Q: The target is a putative pre-16S rRNA nuclease from Calditrichota.

Target sequence: MTHIILALDIGHVRIGVAVSDALGMLAHPVTTLKARPDGSVPLEQLQKLIDEKGATRLVVGLPLTLKGEKSRQTVNVEKQIEYLKKHLNIPVETMDERLSTRLAGEQLRAAGKKASQNRHIIDQMAAVNILQLYLDKQQMKRRIS

Starting binder: DELEELRRYFRKEFEALVEYFAKALKEVGKDDPADDEYLRASFRYMEERYFRRYEELERELEQ

Folding the sequences together gives this model.
């Protein structure tokens, strides 16, 4: 049974996208989407990616603080997750980003207000790290079972 | 056999990832040391996952 999984790193302006291989072993970068002016996920573009990749599940990174507390960004991402659950026909799950994005997240915030030609790449890699963490967690569950 | 095909599949997937990282590092350059370090750390993590899984496949083939 194959499950192709898509993952999002939802930011204020840009959304990094990654996809798993069909066996759920490695995460690969896909693209970077632009958030709509109101900050929402561009659903039509996301649905096209889901269809093109044959994704059966969506994973969204949840940017908690290191203490596990919600920030303003956390609340915005939660709103987008509920929006996606209402409009997508595949399951939407969350993944705690604390360990996978800690250093990069802090540095990106410091520099993220400036235009950068390379931010698409960084956003994609954040999504890759989120997805790989999810895949590793799923593999661990299979071993324990 | 099935494990040999799985090994070839996995290697091909990792090689695609290596190609992406090589392009990404070239495009980022040394202009932003934090971005460069993040990409390199991300690649090291993915490389560790690949080799760990590769070793597991080798053990399974021996059985």
């Amino acid at each position: 049974m194959t499950h192709i999984i898509l993952a999002l790193d939802i930011g204020h302006v840009r959304i990094g996208v990654a996809v798993s291989d069909a066996l759920g072993m490695l995460a690969h970068p896909v693209t970077t989407l632009k958030a709509r002016p109101d900050g929402s996920v561009p659903l039509e573009q996301l649905q096209k990616l889901i269809d093109e990749k044959g994704a059966t599940r969506l994973v969204v990174g949840l940017p908690l603080t290191l203490k596990g507390e919600k920030s303003r960004q956390t609340v915005n991402v939660e709103k987008q997750i509920e929006y996606l659950k209402k409009h997508l026909n595949i399951p939407v799950e969350t993944m705690d980003e604390r360990l996978s994005t800690r250093l990069a997240g802090e540095q990106l915030r410091a520099a993220g207000k400036k235009a950068s030609q390379n931010r698409h790449i960084i956003d994609q890699m954040a999504a890759v790290n989120i997805l790989q963490l999810y895949l590793d967690k799923q593999q661990m569950k299979r071993r324990i079972s | 056999d099935e494990l040999e095909e799985l090994r070839r599949y996995f290697r091909k997937e990792f090689e695609a990832l290596v190609e992406y990282f090589a392009k990404a590092l070239k495009e980022v350059g040394k202009d932003d040391p934090a971005d460069d370090e993040y990409l390199r750390a991300s690649f090291r993590y993915m490389e560790e996952r690949y080799f760990r899984r590769y070793e597991e496949l080798e053990r399974e083939l021996e059985q």

A: All structures and changes in binding discussed here are computed predictions, not laboratory measurements.

Q: How does the first candidate, with binder mutations L17F+A24L, fare?

A: It ranks lower than the starting design, which remains the parent. L24 packs against target I121, which alanine only grazed, while position 17 stays marginal. Binder Y20 and Y38 both lose target M125, so the added bulk may disturb neighbouring packing.

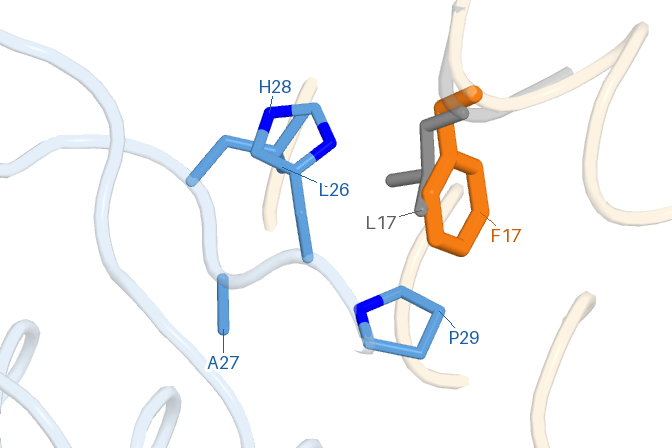
L17F beside target L26, A27, H28 and P29, with the old side chain gray, the new one orange and target residues blue. In every panel, a dashed line is a polar contact in that particular model; the text counts only contacts that most of the models share.

Q: What about A34Q+R49N?

A: This pair is expected to hurt. N49 still meets target Q132, but a hydrogen bond replaces the salt bridge to target D136, which binder R52 takes up. Q34 only brushes target A111. Neither mutation can be singled out.

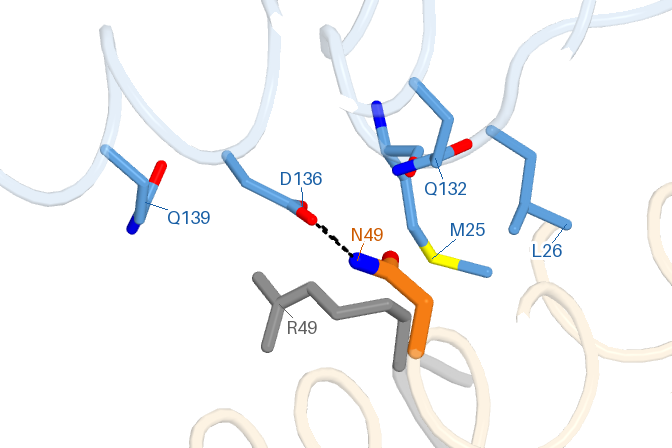
R49N with target Q132, D136 and Q139.

Q: And F14M+E27R?

A: It comes out behind in the prediction. In the parent, F14 rests on target L26 and E27 on target I121. The candidate cannot be placed reliably, so there are no new contacts to explain why.

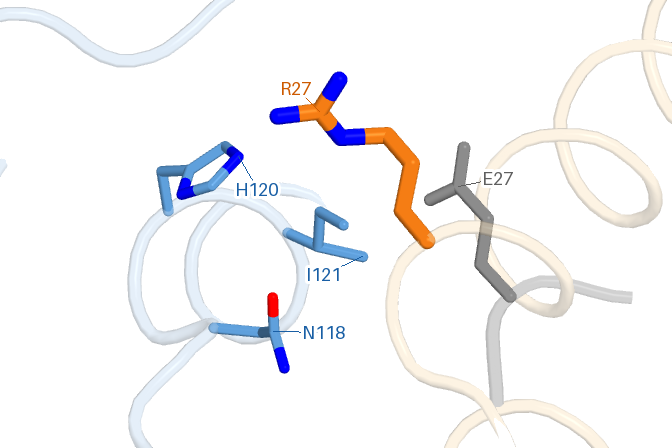
E27R near target N118, H120 and I121.

Q: What does Y38F+R49T do?

A: It ranks higher and becomes the parent. Position 38 loses its hydrogen bond to target N129 but adds target L108 and A126 to its packing on I122 and M125, suggesting that this hydrophobic patch prefers a ring without a hydroxyl. T49 keeps target Q132, and binder R52 takes over the salt bridge to target D136. Either mutation could be responsible.

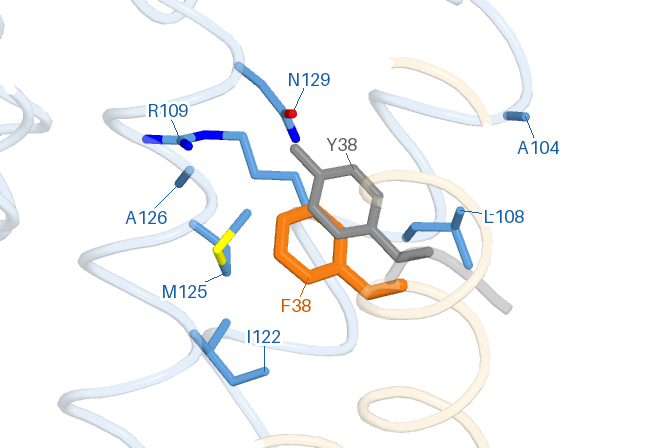
Y38F among target L108, I122, M125, A126 and N129.

Q: How does F14M+Y45L compare with that parent?

A: It falls far behind in the prediction. M14 lets go of target L26. Binder Y45 packed against target Q132 and hydrogen-bonded to D136 and the L133 backbone, whereas leucine, with no polar group on its side chain, merely skims target R102. Removing both rings probably loosens both binder helices.

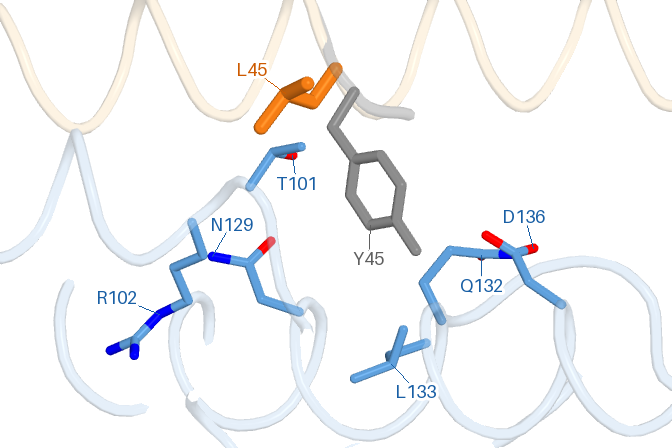
Y45L with target R102, Q132, L133 and D136.

Q: What happens with L17V+F38N?

A: It ranks far lower. The shorter V17 keeps target H28 but loses L26. Small, polar N38 leaves the whole hydrophobic patch and hardly reaches target Q107, plausibly the greater loss.

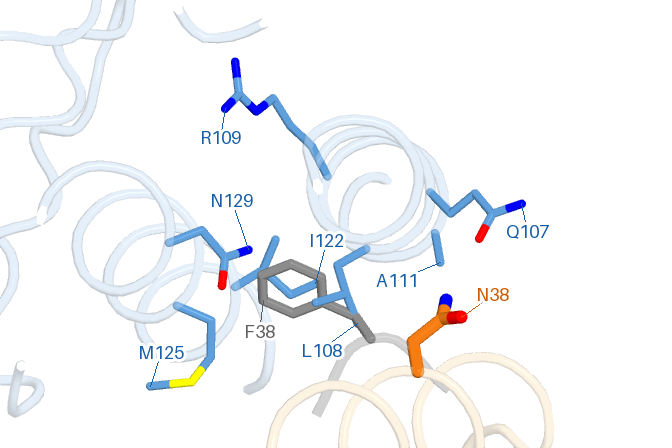
F38N with target Q107, L108, I122 and M125.

Q: And E27Q+F38R?

A: These mutations are expected to hurt. R38 makes only glancing contact with target R102, E106 and I122, consistent with a charge being ill suited to the ring's nonpolar site. Q27 stays on target I121 but loses a backbone hydrogen bond to target N118.

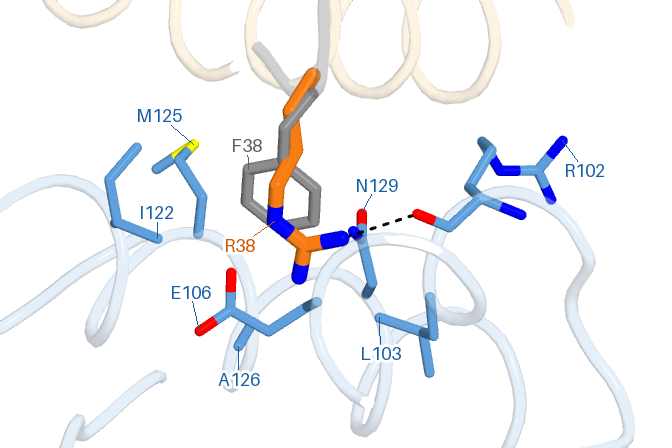
F38R with target R102, E106, I122 and M125.

Q: Where does L17Y+E37Q land?

A: Behind the parent in the prediction. Leucine packed on target L26 and H28; Y17 lies along target A27, H28 and P29 and adds hydrogen bonds to their backbone. However, binder positions 14 and 17 both lose target L26, which may outweigh those bonds. Q37 scarcely meets the target.

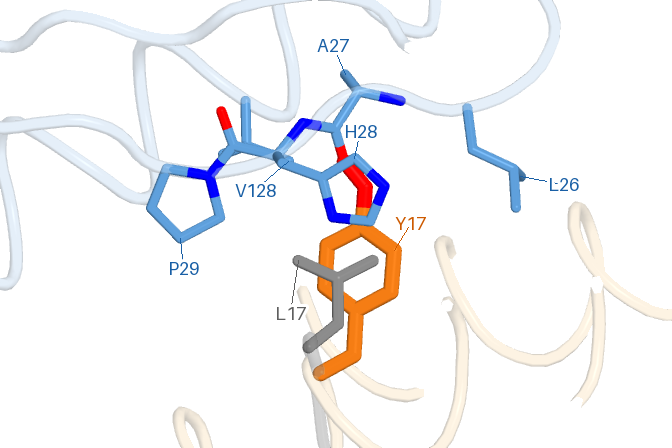
L17Y beside target L26, A27, H28 and P29.

Q: What of E13Q+D35A?

A: It comes out ahead in the prediction, and both mutations carry forward. Q13 keeps the hydrogen bond to target H28 while removing a negative charge beside target D21, which probably relieves repulsion. A35 still packs against target I122, and binder D32 picks up the lost hydrogen bond to target S116. Their separate contributions are unknown.

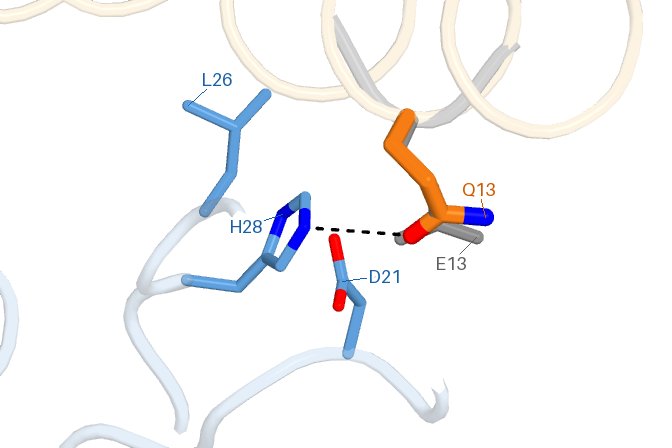
E13Q with target D21, L26 and H28.

Q: How about F10L+V28I?

A: The pair is expected to help, giving a new parent. L10 covers target M25 and L26 as phenylalanine did, while I28, one carbon larger, reaches target I121 as well as N118. Binder F14 regains target L26, and binder Y9 gains a hydrogen bond to target D21. Together these conservative swaps seem to refine the fit.

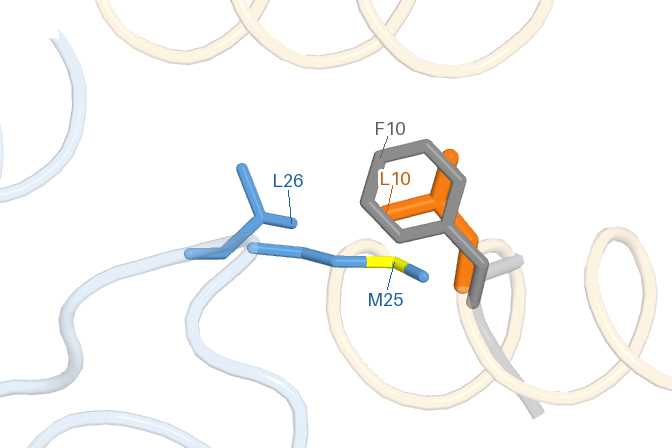
F10L next to target M25 and L26.

Q: What is the outcome for A16E+R53Y?

A: It ranks lower. Binder R53 formed a salt bridge with target D136 and hydrogen bonds to target Q139 and the backbone of G24 and M25. Tyrosine retains only the packing against M25. Position 16 is peripheral either way, so the lost polar network is the likelier cause.

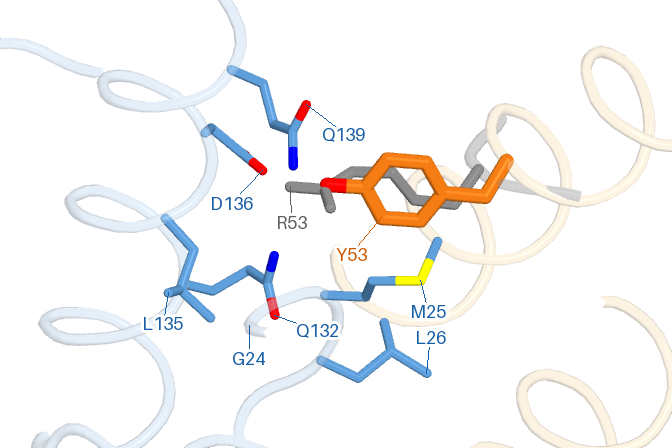
R53Y among target G24, M25, D136 and Q139.

Q: And F38W+Y50V?

A: It comes out far behind in the prediction, with no dependable placement on the target. Binder F38 was surrounded by target L108, R109, I122, M125 and A126, while Y50 just grazed target L26. Tryptophan may be too large for that site, but the contacts cannot settle this.

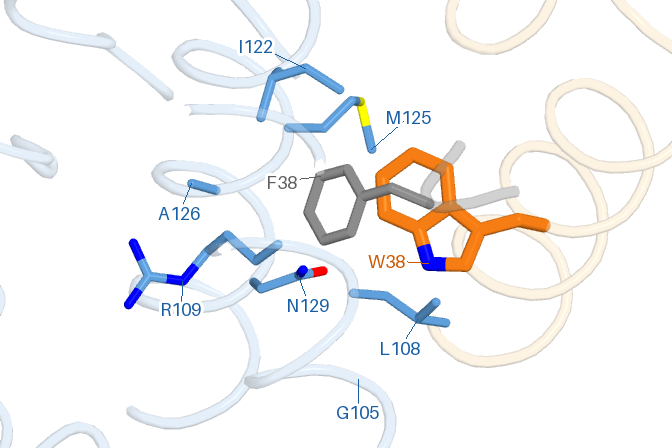
F38W laid onto the parent's pose, with target L108, R109, I122, M125 and A126.

Q: What does R53Y+E56M give?

A: A candidate that ranks lower. Here Y53 packs against target M25, L26 and Q139 and hydrogen-bonds to D136, but being neutral it cannot keep the salt bridge. M56 likewise gives up the salt bridge to target R143 and a hydrogen bond to Q139. Extra packing apparently does not replace complementary charges.

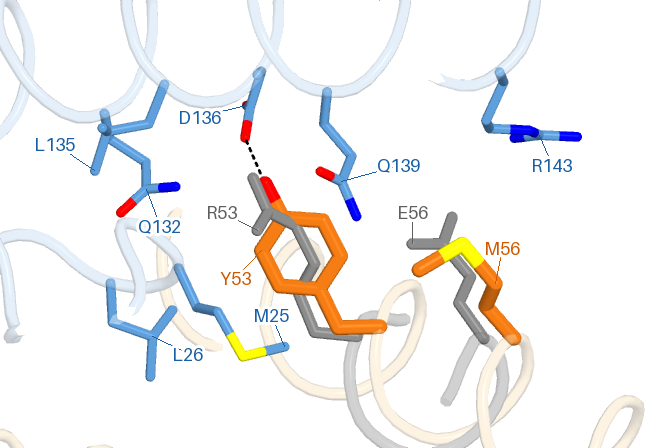
R53Y+E56M with target M25, L26, D136, Q139 and R143.

Q: How does E37Y+Y45Q do?

A: It ranks about level, so the parent stays. Y37 leans on target L108 as glutamate did. Q45 loses target Q132 and D136 and only brushes N129. The contacts do not explain why that loss costs so little.

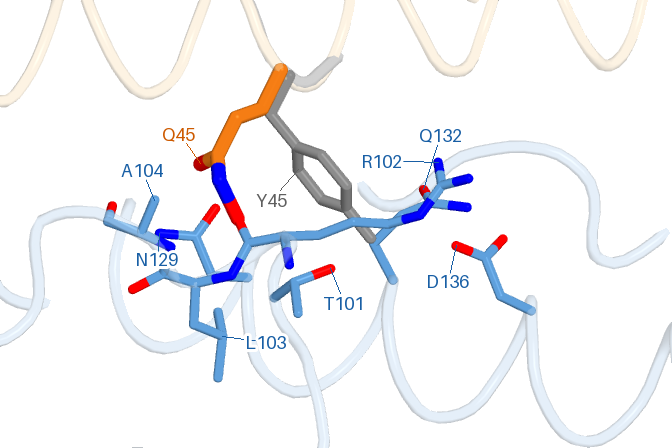
Y45Q with target N129, Q132 and D136.

Q: What about D32E+L57F?

A: This combination is expected to hurt. In the binder's loop, D32 hydrogen-bonded to target S116, N118 and the backbone of Q117 and N118; E32 keeps only a faint contact with N118. The charge is unchanged, so the extra length probably spoils the geometry. F57 sits on target M25 much as leucine did.

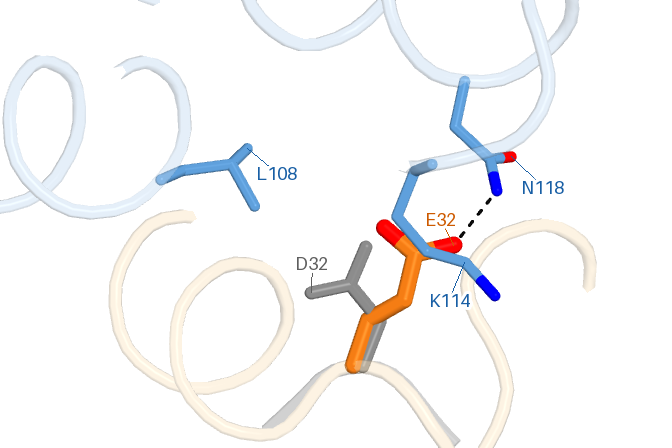
D32E with target L108, K114 and N118, the parent laid onto the candidate's pose.

Q: And A35R+F38V?

A: It ranks far lower. R35 moves from target I122 to N118, and V38 reaches only target A111 and I122, probably being too small to replace the ring. Binder Q13, F14 and Y20 also lose packing, suggesting a disturbance across the interface.

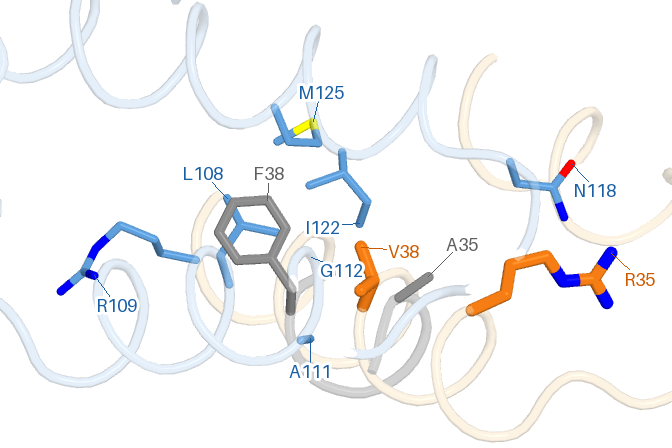
A35R+F38V with target L108, A111, N118, I122 and M125.

Q: Which design is best overall?

A: The one carrying F10L+E13Q+V28I+D35A+Y38F+R49T. It ranks far higher than the start, and its interface is predicted with confidence.

Final binder: DELEELRRYLRKQFEALVEYFAKALKEIGKDDPAADEFLRASFRYMEETYFRRYEELERELEQ

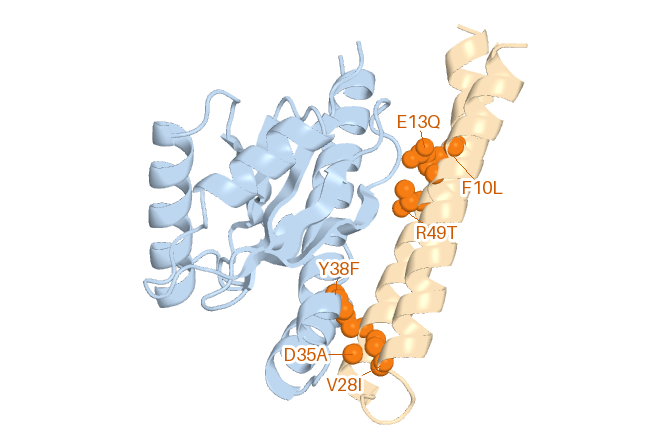
The final complex, with the target pale blue, the binder pale orange and side chains that differ from the start as orange spheres.

Q: What does this target want from a binder?

A: The predictions favor well-fitted hydrophobic side chains bordered by matched polar ones, though paired mutations make each position's role an inference. Phenylalanine at binder position 38, against target L108, I122, M125 and A126, is the clearest preference: candidates with asparagine, arginine, tryptophan or valine there all rank lower. Binder L10, F14 and L17 cover target L26, and binder I28 meets target I121.

Among the polar positions, the predictions favor neutral glutamine at 13 beside target D21, short aspartate at 32 for the target's S116 to N118 loop, arginine at 53 for target D136, and glutamate at 56 for target R143. Small residues suffice at 35 and 49, while the need for tyrosine at 45 is uncertain. They argue against resizing or adding polarity to the ring at 38, lengthening the loop's aspartate, and trading the salt bridges at 53 and 56 for extra packing.